Mutations in a minibinder modelled against the RelE endonuclease

The target was RelE, the mRNA-degrading endonuclease of the RelBE toxin-antitoxin system from Phyllobacterium.

Target sequence: MIELDYTTRFKKSLSKLSSDQQLLVRNALKLFVGEPHHQDLDFKKRSGSKYYTIRADIRLRIAMTKVGDRFYLLELTGNHDDINSLDRQKR

Starting binder sequence: MSENAKKLLELMELVKREAETNPGMKKVYEKVLKMMEKLGVKDDDDLERIVHAFKAYIKEHAPGSPAYEEFLKILQ

In silico complex, binder last:
């Protein structure tokens, strides 16, 4: 139902994570595709931002943009500070 | 200059050309232009996002376009 693609930046950020964290990200994405509104994901649009986030773990987030009705582009994975920096990288 | 900029230029030209005879591609072209205006295009990450948006909009609005195979080659 939901379709995903990923950016070069997302792949790079994913590669910096431990093997266990990468698995958490992959499992969160699998859940998102099937149940995007699952409470554990906390799927929401960041206030005043083009970015949506889901939660892969207590300190691990996935940022994405909506590029179609059911199409999301994975932009970055990391901690809360990493995600916050996306809104500052506009220059 | 960048690979994403080259892809975007090729995609813009392909979709603009097809929009003359394909209403679905016309819609794709219009939606991409609106997205670029709304979100801005300032760096290579923005360019990459727009290239992916073409993919999504074509699947949504022009899935049977004969230009789709040419489009997929550009995305490689």
């Amino acid at each position: 139902m939901i379709e995903l693609d990923y950016t070069t930046r997302f792949k790079k950020s994913l590669s910096k994570l431990s093997s266990d964290q990468q698995l958490l990200v992959r499992n969160a994405l699998k859940l998102f595709v099937g149940e995007p509104h699952h409470q554990d994901l906390d799927f929401k649009k960041r206030s005043g931002s083009k970015y949506y986030t889901i939660r892969a773990d207590i300190r691990l987030r996935i940022a994405m943009t909506k590029v179609g009705d059911r199409f999301y582009l994975l932009e970055l994975t990391g901690n809360h500070d990493d995600i916050n920096s996306l809104d500052r990288q506009k220059r | 200059m960048s690979e994403n900029a080259k892809k975007l230029l090729e995609l813009m030209e392909l979709v603009k050309r097809e929009a003359e005879t394909n209403p679905g591609m016309k819609k794709v072209y219009e939606k991409v232009l609106k997205m670029m205006e709304k979100l801005g295009v300032k760096d290579d990450d923005d360019l990459e996002r727009i290239v992916h948006a073409f993919k999504a909009y074509i699947k949504e609005h022009a899935p049977g376009s004969p230009a789709y195979e040419e489009f997929l080659k550009i995305l490689q």

All structures and outcomes described here were computed, and none was measured.

Step 1. The starting binder, the first working design, received E37K, K42D and D45N. Glu37 had no stable contact, Lys42 grazed target Lys90, and Asp45 formed a salt bridge with target Arg9. One would expect this variant to bind more weakly than the working design, and it was dropped. Lys37 and Asp42 made no lasting contact, while Asn45 only brushed target Arg9 and Arg91. Losing the charge pair was a plausible cause, although D45N was not tested alone.

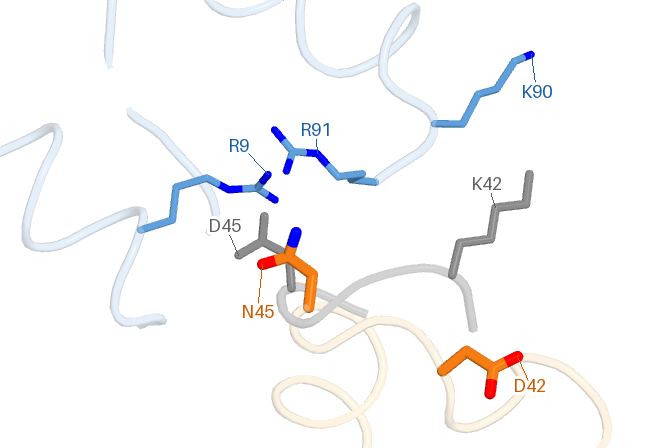
D45N and K42D with target Arg9, Lys90 and Arg91, showing old side chains in gray, new ones in orange and target residues in blue. These views use one predicted model apiece and draw its polar contacts as dashes; the text follows the consensus of the predictions, so the two can differ.

Step 2. E48R replaced a helix 3 glutamate that rested against target Thr7 and hydrogen-bonded to target Thr8, including its backbone. Predicted binding deteriorated sharply, and the working design was retained. The variant could not be placed reliably on the target. A carboxylate accepts hydrogen bonds whereas arginine donates them, so the new side chain probably could not reproduce the Thr8 interaction.

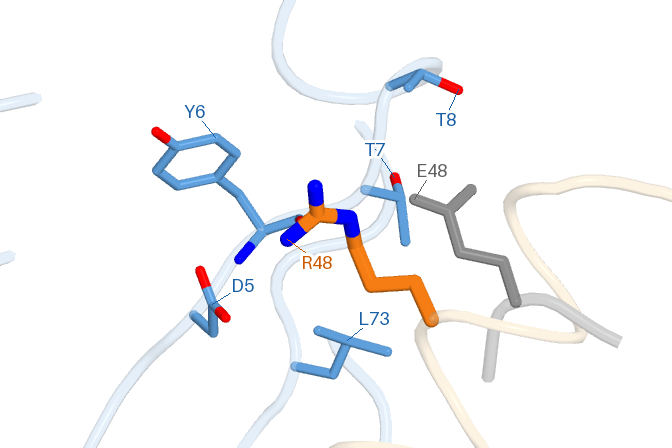
E48R with target Asp5, Tyr6, Thr7, Thr8 and Leu73.

Step 3. K42Y, H52F and A53T were combined. Lys42 lay at the edge of target Lys90, His52 hydrogen-bonded to target Asp5 and packed against it and Leu73, and Ala53 grazed target Val67. With these mutations, binding was expected to increase, and the variant became the working design. Phe52 kept the packing without the hydrogen bond, Thr53 still only grazed Val67, and Tyr42 found no stable partner. Binder Lys55 now lay against target Asp5, and binder Lys59 and Glu60 against target Phe71. This added packing may have helped, but no single mutation could be credited.

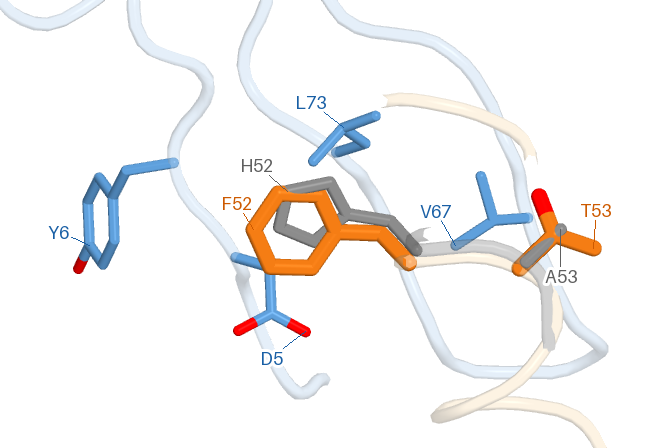
H52F and A53T with target Asp5, Tyr6, Val67 and Leu73.

Step 4. T53A, Y57N and H61Y changed helix 3, where Thr53 and Tyr57 touched target Val67 only lightly and His61 had no lasting contact. The set was predicted to be affinity-enhancing and was carried forward. Ala53 and binder Met35 packed against Val67, Asn57 hydrogen-bonded to its backbone, and Tyr61 hydrogen-bonded to target Asp69. Binder Asp46 also paired with target Lys50, while binder Ala56 lost Val67 and Glu60 lost its contacts with target Gly68 and the Asp69 backbone. Smaller side chains at 53 and 57 may have let the target loop settle against suitable polar partners.

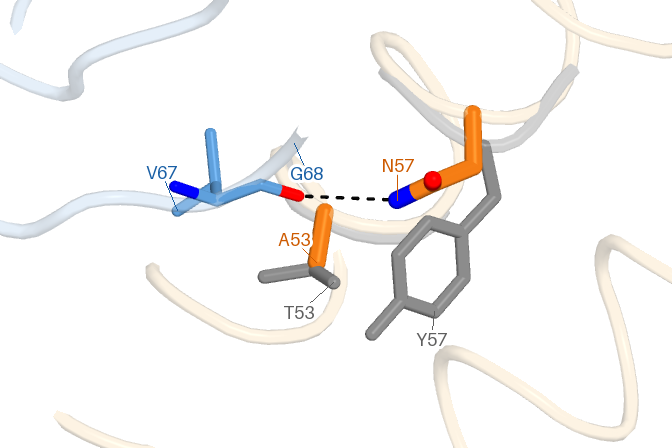
Y57N and T53A with target Val67 and Gly68.

Step 5. F52Y, K55F and A56L were introduced together. Phe52 lay against target Asp5, Tyr6 and Leu73, Lys55 formed a salt bridge with Asp5, and Ala56 touched target Phe71. One would expect the variant to bind much more weakly than the working design, and it was discarded. No dependable binding geometry emerged. Added bulk against the target's strands and removal of the Asp5 charge partner were both possible causes.

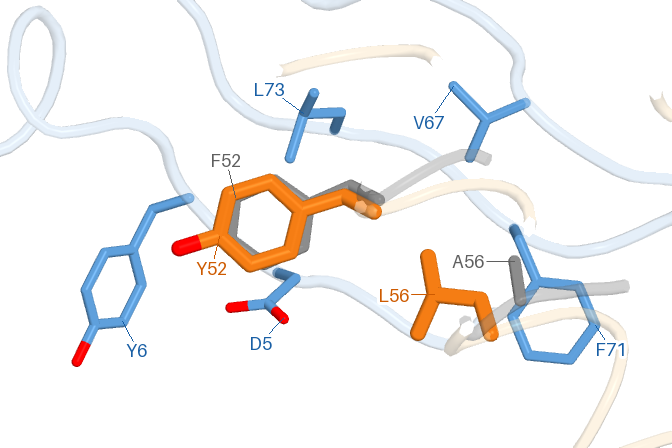
F52Y and A56L with target Asp5, Tyr6, Val67, Phe71 and Leu73.

Step 6. The mutations were K31M, R49K and N57H. Lys31 grazed target Asp69, and Asn57 bonded to the target Val67 backbone. Arg49 packed against target Lys50, Thr65 and Leu73, hydrogen-bonded to Thr65 and paired with target Glu75. Modelled binding fell steeply, so the working design stood. The variant's position on the target was uncertain. Lysine preserves the charge but lacks arginine's reach and broad hydrogen-bonding group, which may have mattered, as may the loss of Asn57.

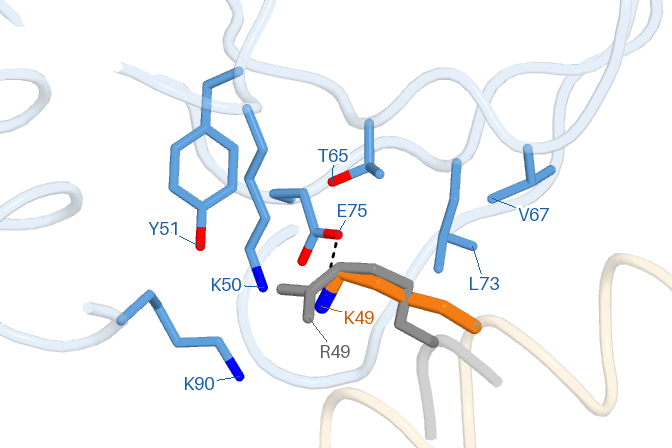
R49K with target Lys50, Tyr51, Thr65, Val67, Leu73, Glu75 and Lys90.

Step 7. L39N, F52L and A53I altered three packing residues: Leu39 met target Lys50, Phe52 met target Asp5, Tyr6 and Leu73, and Ala53 met target Val67. Once these changes were made, binding was expected to decrease greatly, and they were not kept. Asn39 lost contact, Leu52 lay against target Thr7 and Leu73, and Ile53 stayed on Val67. Salt bridges from binder Asp45 to target Arg9 and from binder Asp46 to Lys50 disappeared, suggesting that the altered packing had shifted the helix.

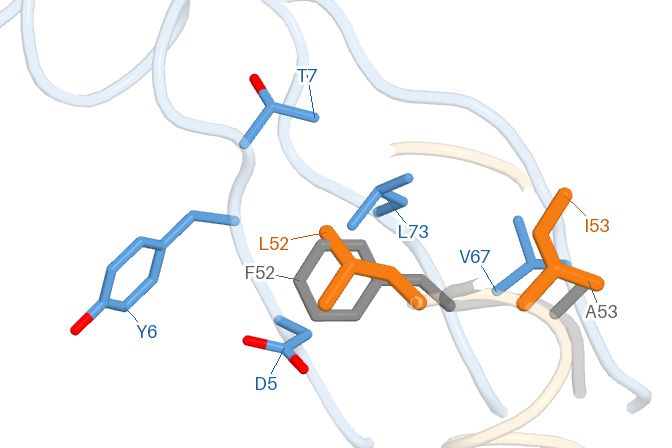
F52L and A53I with target Asp5, Tyr6, Thr7, Val67 and Leu73.

Step 8. D43H, E48D and N57Q were applied. Asp43, in a binder loop, formed a salt bridge with target Arg91, Glu48 engaged target Thr7 and Thr8, and Asn57 bonded to the target Val67 backbone. The combination was predicted to be strongly affinity-reducing and was set aside. It yielded no reliable complex. E48D and N57Q kept their functional groups but changed their reach, which could have upset the hydrogen bonds, while D43H removed a charge pair.

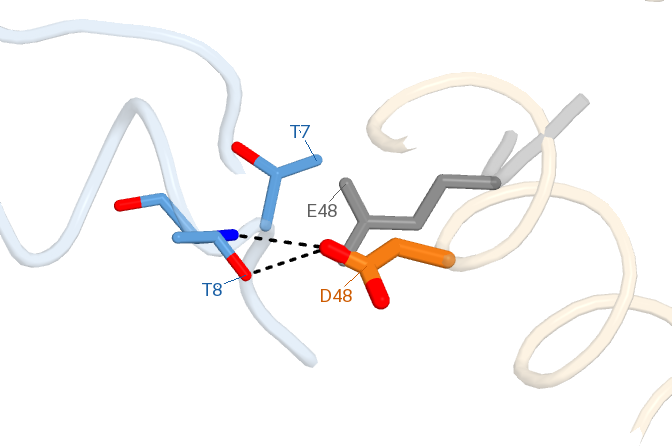
E48D with target Thr7 and Thr8.

Step 9. D43R alone changed the loop aspartate paired with target Arg91. One would expect this variant to bind far less tightly than the working design, which was retained. The model could not settle on a bound arrangement. Reversing the charge probably turned attraction to Arg91 into repulsion, though an effect on the binder's loop could not be excluded.

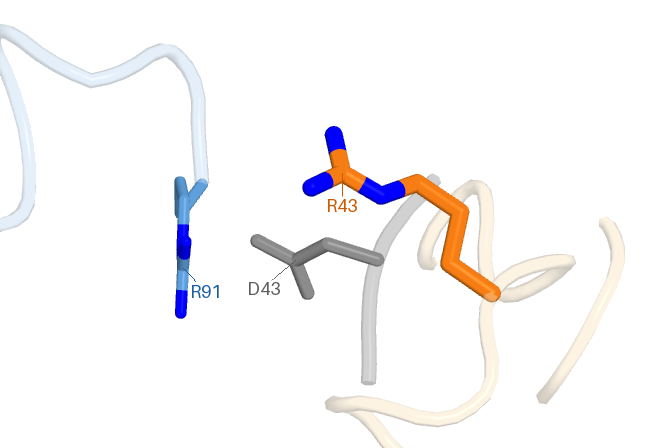
D43R, laid onto the earlier design's pose, with target Arg91.

Step 10. L39M, D43E and E48Y replaced the residues contacting target Lys50, Arg91 and the Thr7–Thr8 segment, respectively. Predicted binding deteriorated markedly, and the variant was dropped. Met39 merely brushed target Thr65 and Lys66, Glu43 grazed Arg91, and Tyr48 had no stable contact. Binder Asp45 also lost target Arg9. A new salt bridge from binder Lys31 to target Asp69 and a hydrogen bond from binder Arg49 to target Tyr51 apparently did not compensate.

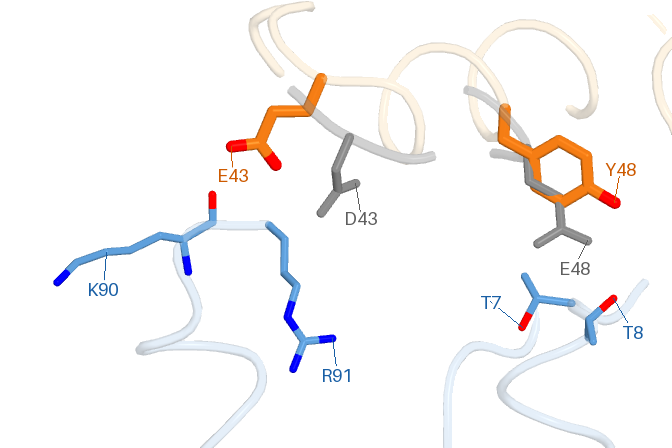
E48Y and D43E with target Thr7, Thr8, Lys90 and Arg91.

Step 11. E48H, R49Y and E60H changed three charged residues in helix 3. Glu48 bonded to target Thr8, Arg49 paired with target Glu75 amid its packing contacts, and Glu60 lay against target Phe71. With all three replaced, binding was expected to decrease substantially, so none was adopted. No trustworthy placement was obtained. Disruption of the polar contacts at 48 and 49 was a likely cause, but the contributions could not be separated.

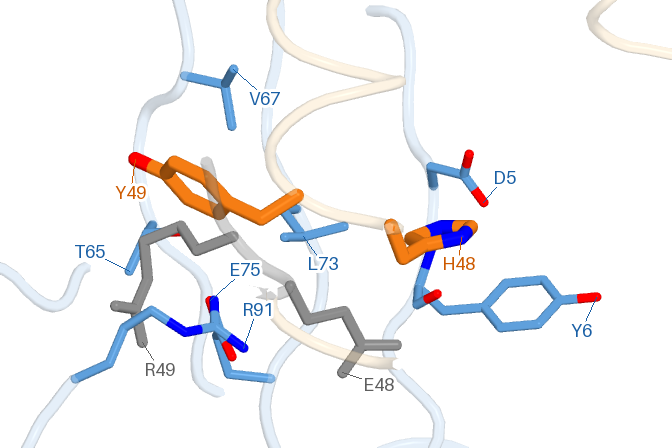
R49Y and E48H with target Asp5, Tyr6, Thr65, Val67, Leu73, Glu75 and Arg91.

Step 12. E48H was made by itself, at the glutamate contacting target Thr7 and Thr8. It was predicted to be strongly affinity-reducing and was discarded. The binding geometry was again unresolved, so this mutation could have sufficed for the result of step 11. Histidine can accept a hydrogen bond, but probably lacked the charge and reach that suited this site.

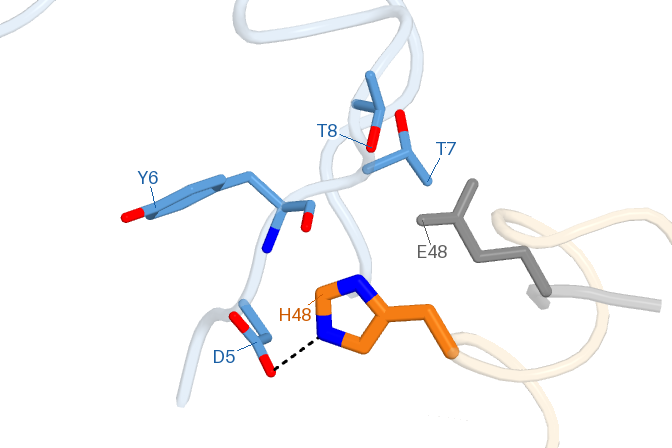
E48H with target Asp5, Tyr6, Thr7 and Thr8.

Step 13. F52H restored the starting residue where Phe52 packed against target Asp5, Tyr6 and Leu73. One would expect this variant to bind more tightly, and it became the working design. His52 kept the Asp5 and Leu73 packing and hydrogen-bonded to Asp5 and the Tyr6 backbone, although the salt bridge from binder Asp46 to target Lys50 was lost. A compact polar ring seemed to suit this partly polar surface, suggesting that the gain in step 3 had come from the mutations accompanying H52F.

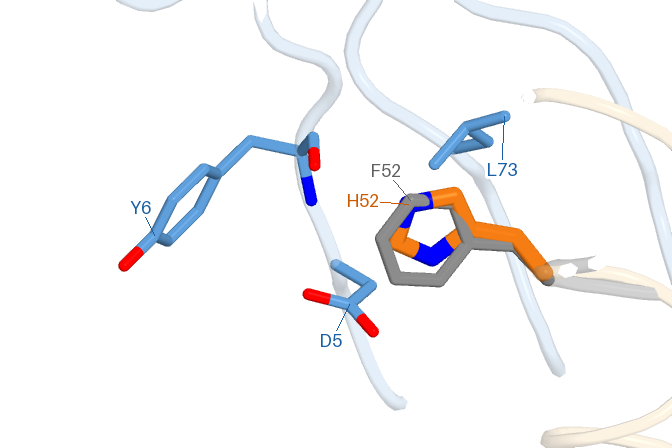
F52H with target Asp5, Tyr6 and Leu73.

Step 14. L47Q changed a helix 3 leucine that had no lasting target contact. Predicted binding held roughly steady, and the working design was kept. Gln47 also made no stable contact, consistent with a position outside the interface.

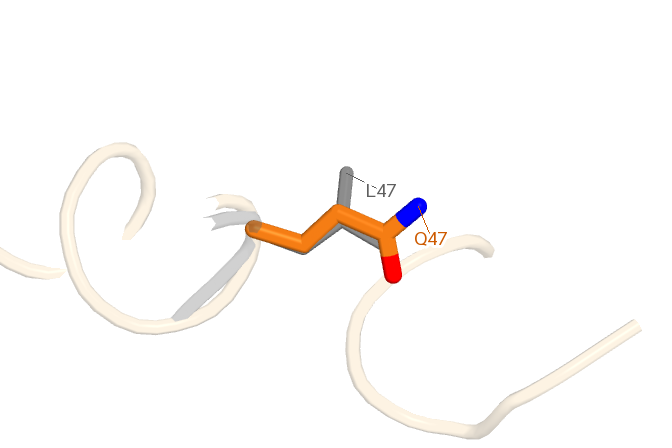
L47Q, with no target residue close enough to be drawn.

Step 15. E30D, L39D and L47Q were combined. Of the original residues, only Leu39 had a steady contact, with target Lys50. Binding was expected to stay about level with the working design, which remained in place. Asp30 and Gln47 had no stable partners, and Asp39 still packed against Lys50. Binder Glu60 lost target Phe71, and binder Lys38 approached the like-charged target Lys45. Position 39 thus appeared not to require a hydrophobic side chain.

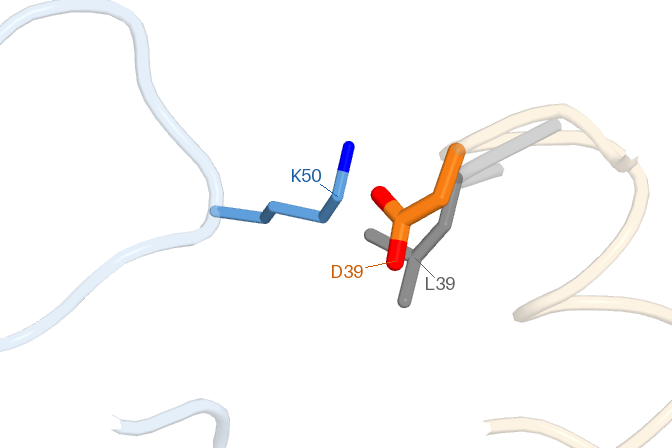
L39D with target Lys50.

Step 16. The mutations were Y42F, E48D and K59R. Tyr42 had no stable contact, Glu48 engaged target Thr7 and Thr8, and Lys59 paired with target Glu3 and lay against Phe71. Although chemically conservative, the set was predicted to be strongly affinity-reducing and was dropped. No reliable complex emerged. The shorter acid at 48, shared with step 8, was a likely but unisolated cause.

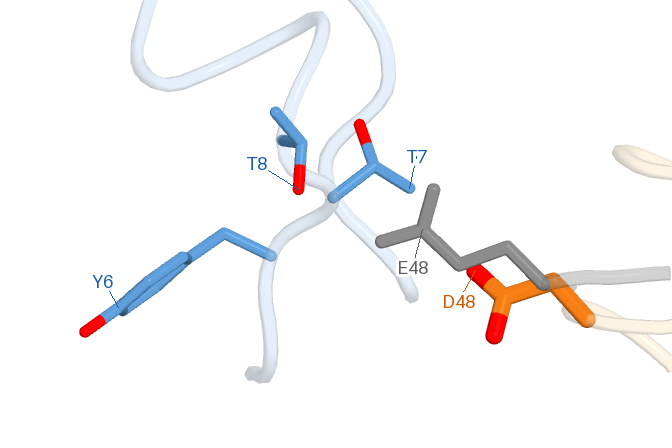
E48D with target Tyr6, Thr7 and Thr8.

Step 17. Y42D, E48D and Y61D placed aspartate at three positions. Tyr42 lacked a steady partner, Glu48 contacted target Thr7 and Thr8, and Tyr61 hydrogen-bonded to target Asp69. One would expect the variant to bind much more weakly, and it was not kept. Asp48 retained only the bond to the Thr8 backbone, Asp61 lost contact, and Asp42 grazed target Lys90. Binder His52 lost its hydrogen bond to target Asp5, and binder Glu60 exchanged a salt bridge with target Arg70 for contacts with Gly68 and the Asp69 backbone. Weaker anchoring at both ends of the helix's contact surface may have shifted it.

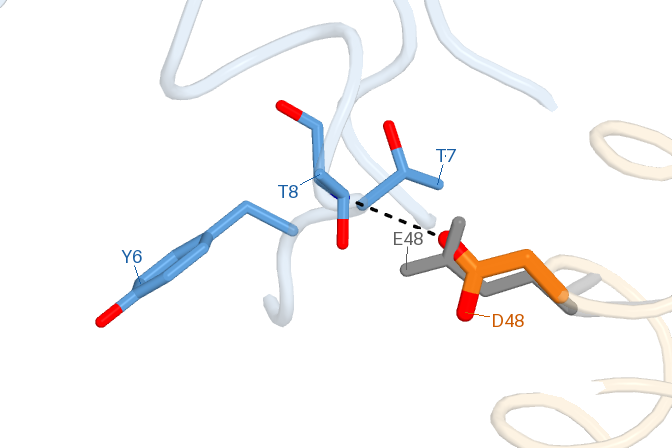
E48D with target Tyr6, Thr7 and Thr8.

The best design was that of step 13, which differed from the start by K42Y, Y57N and H61Y. It was predicted to bind far better than the starting binder, with a confidently modelled interface.

Final binder sequence: MSENAKKLLELMELVKREAETNPGMKKVYEKVLKMMEKLGVYDDDDLERIVHAFKANIKEYAPGSPAYEEFLKILQ

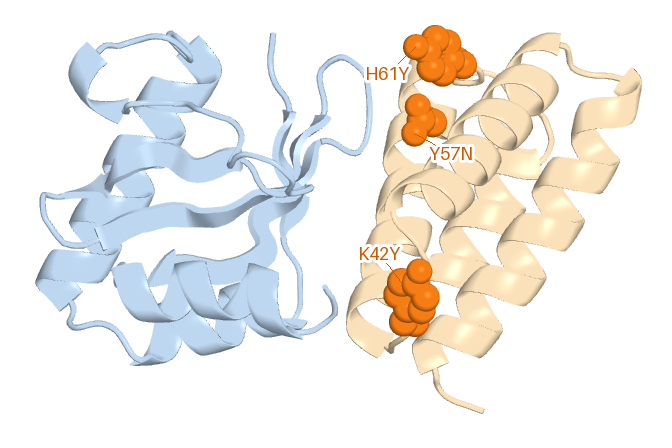
The final complex, with the target in pale blue, the binder in pale orange and side chains that differ from the start as orange spheres.

The predictions favored a binder that laid helix 3 across the target's strands with well-matched polar side chains. The clearest preferences were glutamate at 48 for target Thr7 and Thr8, and histidine over phenylalanine at 52 for target Asp5, Tyr6 and Leu73. The favored design also paired binder Asp45 with target Arg9, Arg49 with Glu75, Lys55 with Asp5, Lys59 with Glu3 and Glu60 with Arg70. It had small alanines at 53 and 56 against target Val67 and Phe71, and the hydrogen-bond donors Asn57 and Tyr61 for the target Val67 backbone and Asp69. Support for these latter choices came only from contacts and combined mutations, and the contacts gave no role for Tyr42.

The predictions disfavored every replacement tried for binder Glu48, including the shorter aspartate in combinations. They also disfavored arginine in place of binder Asp43, although its bridge to target Arg91 was not a stable feature of the final model. Combinations that replaced Arg49 or put bulky hydrophobic residues at 53, 55 or 56 fared poorly, whereas the binder mutations E30D, L39D and L47Q were tolerated without predicted benefit.